# Shaping a minibinder against GTP pyrophosphokinase

The target is a bacterial GTP pyrophosphokinase, or possibly one domain of it. The site is a mostly helical surface that mixes hydrophobic and charged side chains, and the binder is an 81-residue, three-helix protein. All structures and binding outcomes here come from computation, not experiment.

Target sequence: MHLIEKALKIALNVHVGQKDKGNQPYILHPLRLMKKMDSDITKAAALLHDVLEDSDMDVADLANQGIDADIIEIVKLLTKNTHESYETYIDRISTNSIATKIKIADLEDNMNILRLDSIDQKILVV

Starting binder: SDSLREALRKLSQFAGLVQEVADEFAGGKINRLVLLQKLKTILQDFLAEVRDVTDEPAKEALKRVADNFRERMDRFEARFQ

Predicted complex (target, then binder):
């Protein structure tokens, strides 16, 4: 199974039934991030970026499903720990150029105010 | 690096401010005109910070984010004029 197919299968399994703030399937978010990436490694990391945060999966589960250690390290960097300050979290991400690229794309996708307006009119009706 | 870390901090702060204002609008605390006024101020402040970024790849990434945000904000504003 191709690396991207492995990552997509894992991400789909984790995010099935999950909705974003606009009430759309959450899986569309990592798919948009993947589209902005240039390599199989960055595409796979983008697909997996929220898997550890949004599920009971751990590092061993990813490794057992054939995800390489370098990709798992990127996903770990992108996963904020409960007691970690936001400053420490950003510092960890900034040590890795791939994690930084993915986080920039993540922040940009989250700022899409027009998506909120077009998807969930209940949020924007005032 | 210190430059990359600082650029990511600037972006995270910008995104946080945008989200806060969007939440105020969604919660009915501000109207669409106040929303647009606040977003324009937040964007101008962010653009000023981007001008001071010395790492050219980081600066270009932040400029791209700012430009995309401006385009989306302009489209939203046009719907009410």
């Amino acid at each position: 199974m191709h690396l991207i197919e492995k990552a997509l299968k894992i991400a789909l399994n984790v995010h099935v039934g999950q909705k974003d703030k606009g009430n759309q399937p959450y899986i569309l978010h990592p798919l948009r991030l993947m589209k902005k990436m240039d390599s199989d490694i960055t595409k796979a990391a983008a697909l997996l970026h929220d898997v550890l945060e949004d599920s009971d999966m751990d590092v061993a589960d990813l490794a057992n499903q054939g995800i390489d250690a370098d990709i798992i390290e990127i996903v770990k960097l992108l996963t904020k720990n409960t007691h970690e300050s936001y400053e420490t979290y950003i510092d960890r991400i900034s040590t890795n150029s791939i994690a930084t690229k993915i986080k920039i794309a993540d922040l940009e996708d989250n700022m899409n105010i027009l998506r909120l307006d077009s998807i969930d009119q209940k949020i924007l009706v005032v | 690096s210190d430059s990359l870390r600082e650029a990511l901090r600037k972006l995270s702060q910008f995104a946080g401010l945008v989200q806060e204002v969007a939440d105020e609008f969604a919660g009915g605390k501000i109207n669409r005109l106040v929303l647009l006024q606040k977003l324009k101020t937040i964007l101008q402040d962010f653009l000023a910070e981007v001008r001071d970024v010395t790492d050219e790849p980081a600066k270009e990434a932040l400029k791209r984010v700012a430009d995309n945000f401006r385009e989306r904000m302009d489209r939203f504003e046009a719907r009410f004029q």

Every mutation is in the binder. Each mutant is built from, and compared with, the best design so far.

## Alanine 15 to glutamate, valine 18 to proline

Do these helix 1 mutations reduce predicted affinity? Yes, they reduce it. Ala15 touches the target's Leu107 and Met111. Glutamate trades Met111 for hydrogen bonds to Tyr86 and Asn110, but lies near the negative Asp106. Proline keeps valine's contact with the target's Met111, yet tends to disrupt helices. The binder shifts, and either mutation could be responsible.

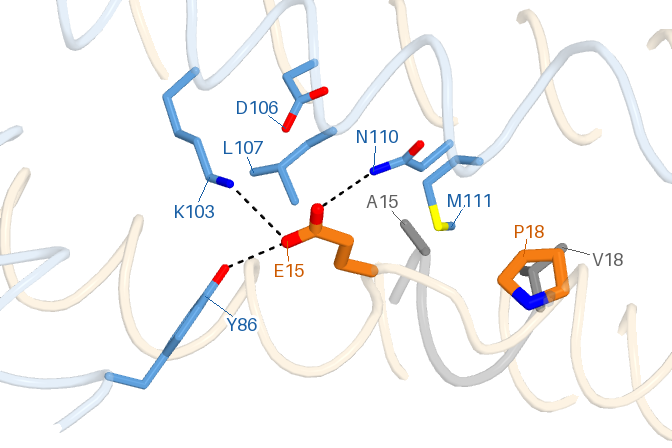
Alanine 15 to glutamate and valine 18 to proline near the target's Leu107 and Met111, with old side chains gray, new ones orange and target residues blue. Dashes in these pictures mark polar contacts in a single prediction; the text counts only contacts that most of the models share.

## Phenylalanine 76 to leucine

After phenylalanine 76 becomes leucine, does predicted binding go down? No, it goes up greatly. This helix 3 position exchanges the target's Leu114 for Ile113 while keeping Asp117. The binder's Ala22, Phe25 and Leu35 all gain contact with the target's Leu116, suggesting that the smaller side chain lets this hydrophobic stretch settle in. We carry Leu76 forward.

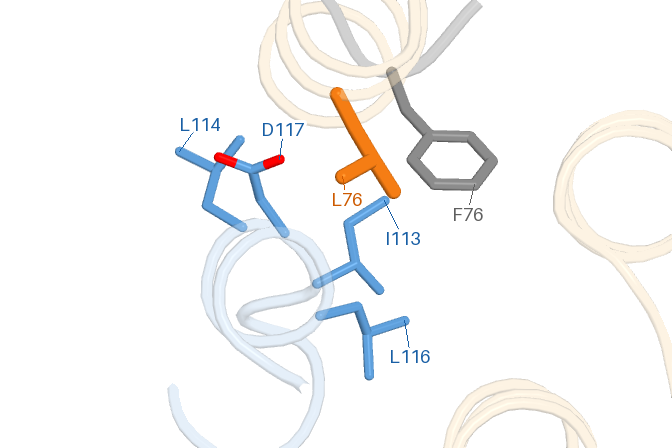
Phenylalanine 76 to leucine beside the target's Ile113, Leu114, Leu116 and Asp117.

## Glutamate 60 to alanine

Does glutamate 60 to alanine cost us anything in predicted binding? No, binding holds. Neither side chain at this helix 3 position touches the target steadily. We keep glutamate.

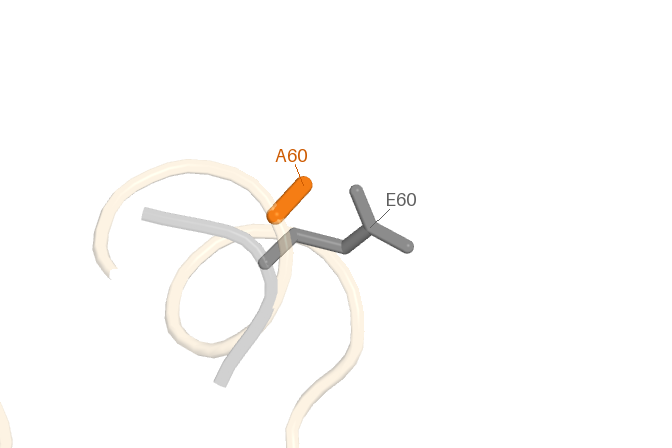
Glutamate 60 to alanine, with no target residue close enough to draw.

## Arginine 72 to lysine

With arginine 72 changed to lysine, would the modelled binder hold more firmly? No, about as firmly as before. On helix 3, arginine touches the target's Leu114 and hydrogen bonds to Glu108's backbone, but sits near the positive Lys36. Lysine rests on Asn112 and Leu114, losing both the bond and the close like charge, which may cancel out. Arginine stays.

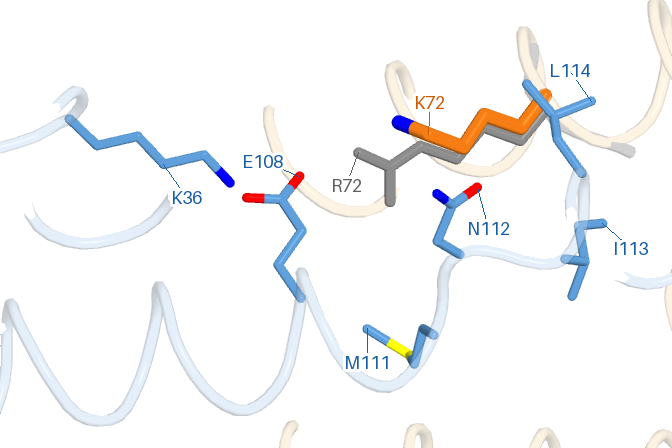
Arginine 72 to lysine near the target's Lys36, Glu108, Asn112 and Leu114.

## Arginine 72 to glutamine, phenylalanine 80 to leucine

Does this pair reduce predicted affinity? Yes, it does. Glutamine touches the target's Asn112, Ile113 and Leu114, hydrogen bonding to the backbone of Ile113 instead of Glu108. Leu80 loses phenylalanine's faint contact with the target's Asp117. The binder's Leu35 also leaves Leu116, and its Arg79 leaves Asp117. We cannot separate the two mutations' effects.

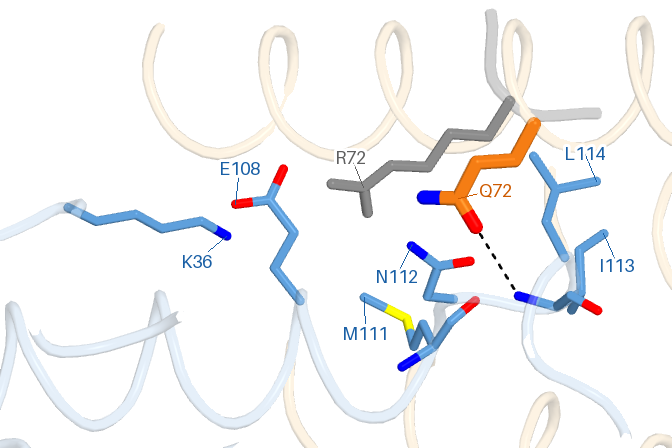
Arginine 72 to glutamine near the target's Glu108, Ile113 and Leu114.

## Serine 1 to arginine, phenylalanine 80 to leucine

After these mutations at the chain's ends, does predicted binding go down? Yes, it goes down. Both positions lose marginal contacts, with the target's Ser94 and Asp117 respectively. Again the binder's Leu35 leaves Leu116, and now its Leu76 leaves Asp117. Leu80 is the shared suspect, though it is never tested alone.

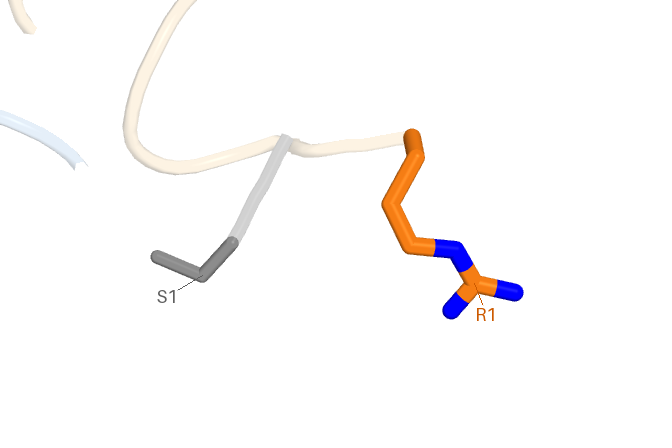
Serine 1 to arginine, with no target residue close enough to draw.

## Glycine 28 to alanine, phenylalanine 69 to tryptophan

Do these mutations cost us predicted binding? Yes, a great deal is lost. On helix 3, phenylalanine touches the target's Met111 and Ile113, whereas tryptophan touches Met111 and Leu116. The binder shifts, losing contacts from its Ala15, Val18 and Ala22. The larger ring may crowd the interface, but replacing a loop glycine, which only grazes the target's Gln121, could also strain the backbone.

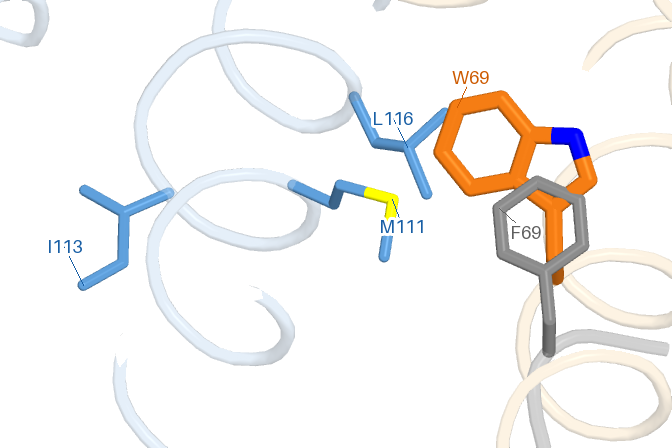
Phenylalanine 69 to tryptophan beside the target's Met111, Ile113 and Leu116.

## Arginine 72 to tyrosine

Would arginine 72 to tyrosine give a firmer predicted hold? No, a less firm one. Tyrosine touches the target's Asn112 and Leu114 and loses the bond to Glu108's backbone. Lysine does the same without penalty, so the contacts do not explain the difference.

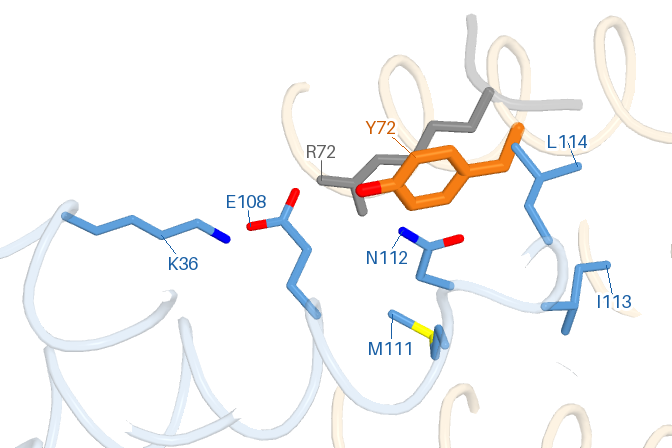
Arginine 72 to tyrosine near the target's Glu108, Asn112 and Leu114.

## Arginine 5 to threonine

Does arginine 5 to threonine reduce predicted affinity? Yes, it reduces it. From helix 1, arginine touches the target's Ser94 and forms a salt bridge with Asp91. Short, uncharged threonine keeps only Ser94, so the missing charge pair is the likely cause.

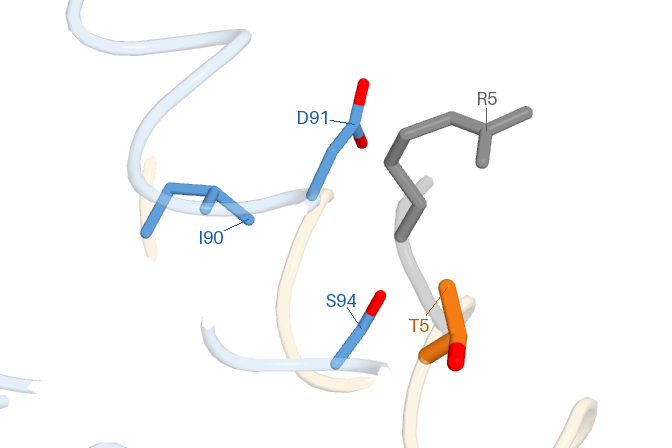
Arginine 5 to threonine near the target's Asp91 and Ser94.

## Leucine 8 to methionine

After leucine 8 becomes methionine, does predicted binding fall? Yes, it falls. This helix 1 leucine nestles among the target's Ile90, Ile93, Ser94, Thr100 and Lys103. Methionine gains Ile104 but gives up the first three. Both are hydrophobic, so leucine's branched shape probably matters.

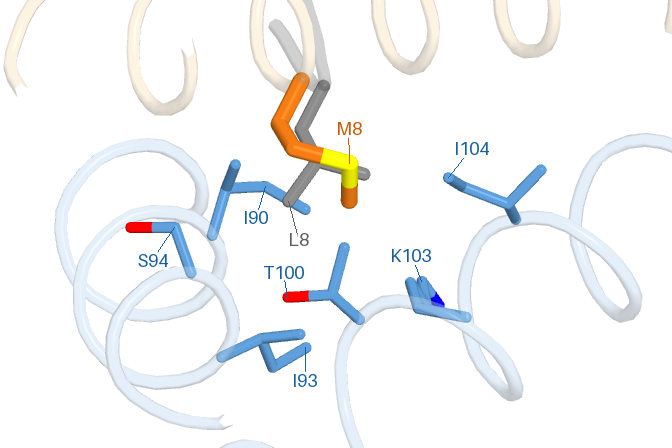
Leucine 8 to methionine among the target's Ile90, Ile93, Thr100 and Ile104.

## Leucine 35 to valine, arginine 79 to threonine

Does shortening these two side chains cost us anything? Yes, predicted binding is lost. Position 35, on helix 2, no longer reaches the target's Leu116, and position 79, on helix 3, no longer reaches Asp117. The binder's Phe25 also leaves Leu116. Either shortening could account for the drop.

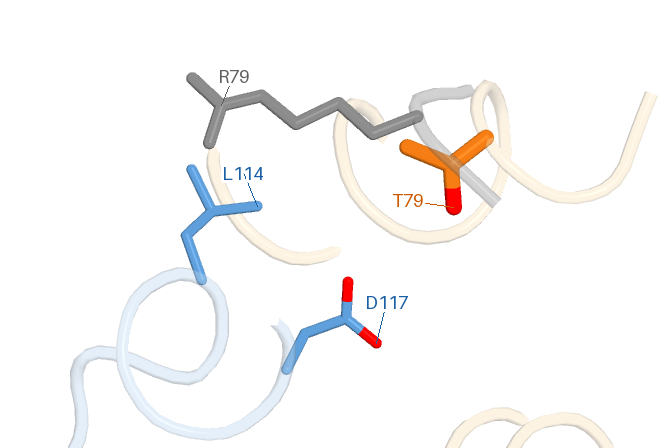
Arginine 79 to threonine near the target's Leu114 and Asp117.

## Leucine 4 to arginine, arginine 72 to aspartate

With this pair, would the modelled binder hold more firmly? Yes, more firmly. On helix 1, Leu4 only brushes the target's Ser94. Arginine hydrogen bonds to that residue's backbone and also lies against Ser97 and Thr100, a polar patch suited to its long, hydrogen-donating side chain. Asp72 touches the target's Ile113 and Leu114, giving up the Glu108 bond but removing the positive charge near Lys36. Either may help, and we carry both forward.

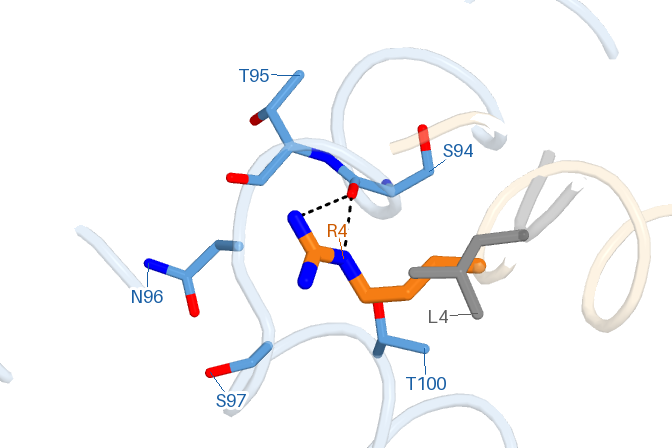
Leucine 4 to arginine beside the target's Ser94, Ser97 and Thr100.

## Alanine 15 to leucine

Does alanine 15 to leucine reduce predicted affinity? Yes, it does. Leucine still touches the target's Leu107 and Met111, but the binder shifts: its Leu8 leaves Ser94, its Val18 leaves Met111 and its Ala22 leaves Leu116. Despite new contacts elsewhere, leucine seems too large here, recalling the shift in the mutant containing Glu15.

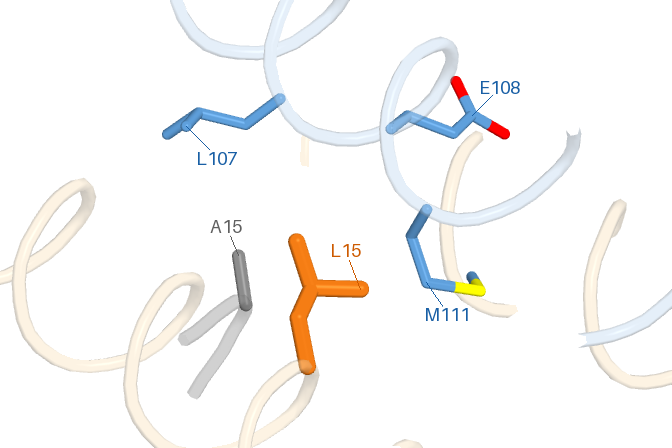
Alanine 15 to leucine beside the target's Leu107 and Met111.

## Alanine 7 to isoleucine, valine 65 to glutamine

After these mutations, does predicted binding go down? No, it goes up instead. On helix 1, isoleucine reaches the target's hydrophobic Ile104, where alanine has no steady contact. On helix 3, glutamine keeps valine's contact with the target's Glu108 and adds a hydrogen bond, although the binder's Asn68 loses its own. The binder's Asp23 also gains the target's Lys21. Credit cannot be divided, and both mutations go forward.

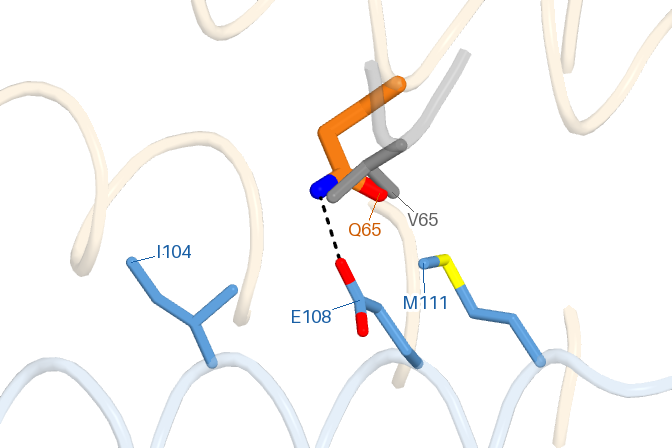
Valine 65 to glutamine near the target's Ile104, Glu108 and Met111.

## Valine 18 to alanine, phenylalanine 25 to glutamine

Do these helix 1 mutations cost us predicted binding? Yes, it weakens. Position 18 loses the target's Met111, while position 25 leaves Leu116 and merely skims Asp120. The binder's Ala22 and Leu35 lose Leu116 too. Thinner hydrophobic cover is the likely explanation, with either mutation possibly contributing.

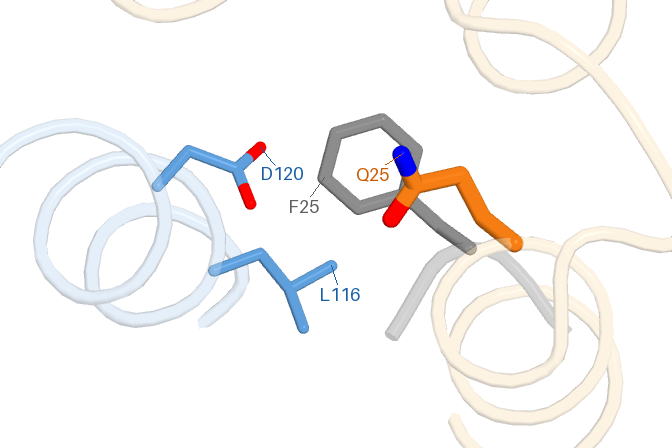
Phenylalanine 25 to glutamine near the target's Leu116 and Asp120.

## Serine 12 to methionine, aspartate 23 to glycine

Would this helix 1 pair give a firmer predicted hold? No, about the same. Serine touches the target's Tyr86 and Leu107 and hydrogen bonds to Tyr86. Methionine loses that bond but adds Tyr89 and Ile90. Glycine gives up the salt bridge with the target's Lys21. Gains and losses may balance, and we keep neither mutation.

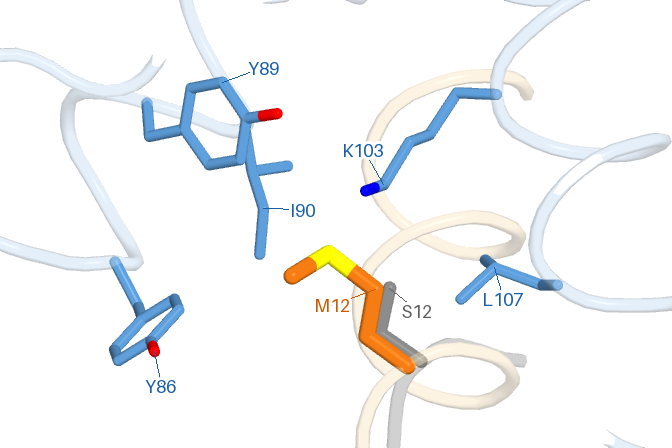
Serine 12 to methionine among the target's Tyr86, Tyr89, Ile90 and Leu107.

## Leucine 8 to phenylalanine, arginine 32 to glutamate

Does this pair reduce predicted affinity? Yes, sharply. Phenylalanine exchanges the target's Thr100 for Ile104, and the binder's Ile7 loses Ile104. Position 32, on helix 2, has no steady contact either way. Together with the methionine result, this points to a poor fit at position 8, though the charge reversal may contribute.

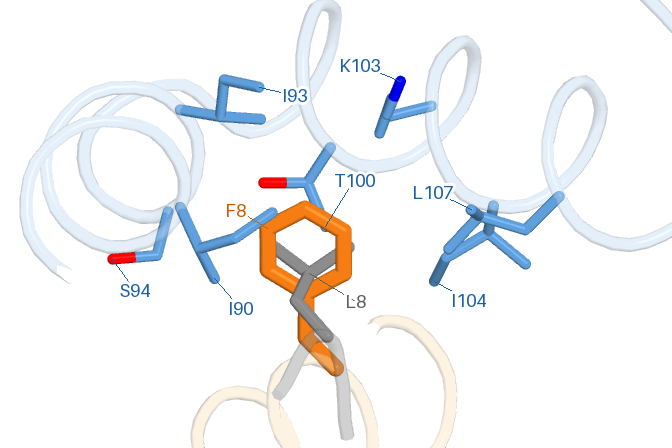
Leucine 8 to phenylalanine among the target's Ile90, Ile93, Thr100 and Ile104.

## Arginine 9 to lysine, alanine 15 to valine

After these helix 1 mutations, does predicted binding drop? No, it stays level. Lysine preserves the salt bridge with the target's Glu87. Valine keeps the target's Leu107 and Met111 and adds Asn110, apparently fitting where the longer leucine does not. Neither mutation is kept.

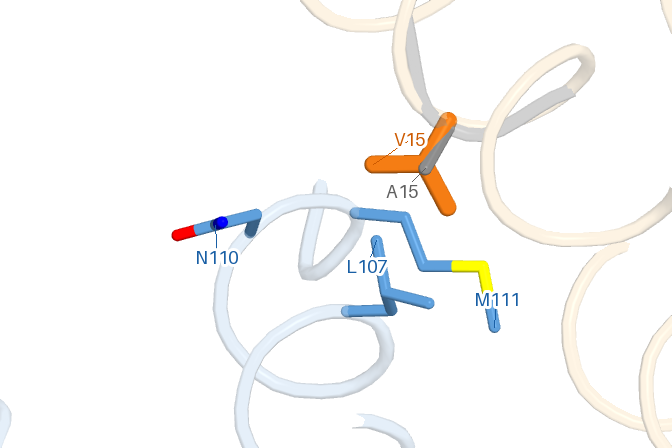
Alanine 15 to valine beside the target's Leu107, Asn110 and Met111.

## Serine 12 to tyrosine

Does serine 12 to tyrosine cost us any predicted binding? No, binding holds. Tyrosine loses the hydrogen bond to the target's Tyr86 but adds contacts with Ile90 and Lys103. As with methionine, extra packing may compensate. Serine stays.

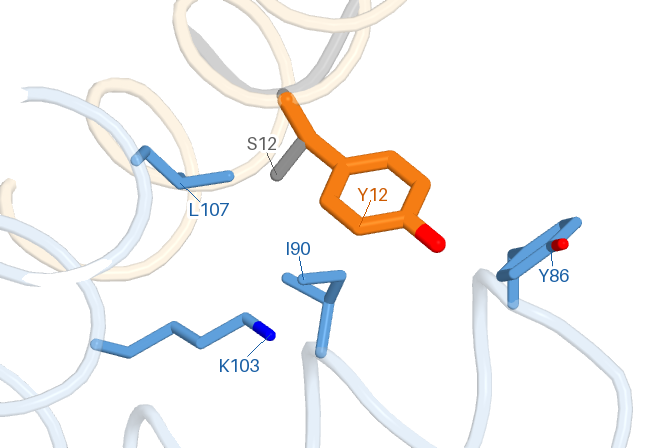
Serine 12 to tyrosine among the target's Tyr86, Ile90, Lys103 and Leu107.

## The resulting design

The best design overall carries Arg4, Ile7, Gln65, Asp72 and Leu76. Its predicted binding is far better than the starting binder's, and its interface is modelled with confidence.

Final binder: SDSRREILRKLSQFAGLVQEVADEFAGGKINRLVLLQKLKTILQDFLAEVRDVTDEPAKEALKRQADNFREDMDRLEARFQ

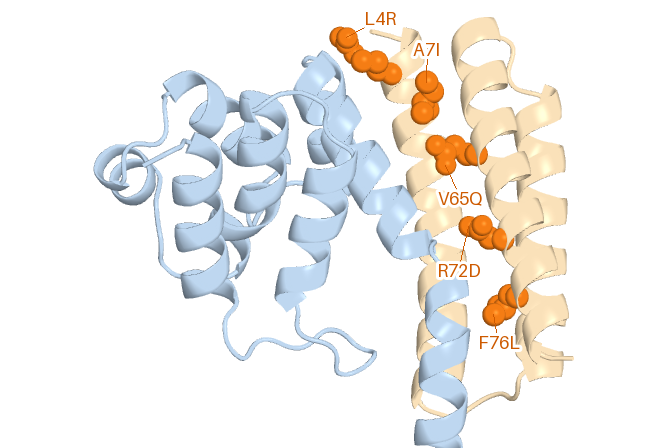
The final complex, with the target pale blue, the binder pale orange and the side chains that differ from the start as orange spheres.

## What does this target want from a binder?

The predictions favor well-fitted hydrophobic side chains along the binder's helix 1: leucine at 8 against the target's Ile90 and Ile93, alanine or valine at 15 against Leu107, and Leu11, Phe14 and Val18 against Met111. They also favor the binder's Ala22, Phe25 and Leu35 around the target's Leu116, and its Phe69 and Leu76 against Ile113. Leucine in place of phenylalanine at 76 is the clearest single gain.

Around that core, they favor positive side chains at binder positions 5 and 9, facing the target's Asp91 and Glu87. Arg4 with Asp72, and Ile7 with Gln65, are supported as pairs. Binder positions 12 and 60 appear tolerant.

The predictions argue against reshaping the binder's Leu8, going beyond valine's size at 15, putting tyrosine at 72, removing the charge at 5, or thinning the cover over the target's Leu116. Proline at 18, tryptophan at 69 and leucine at 80 are suspect, though none is tested alone.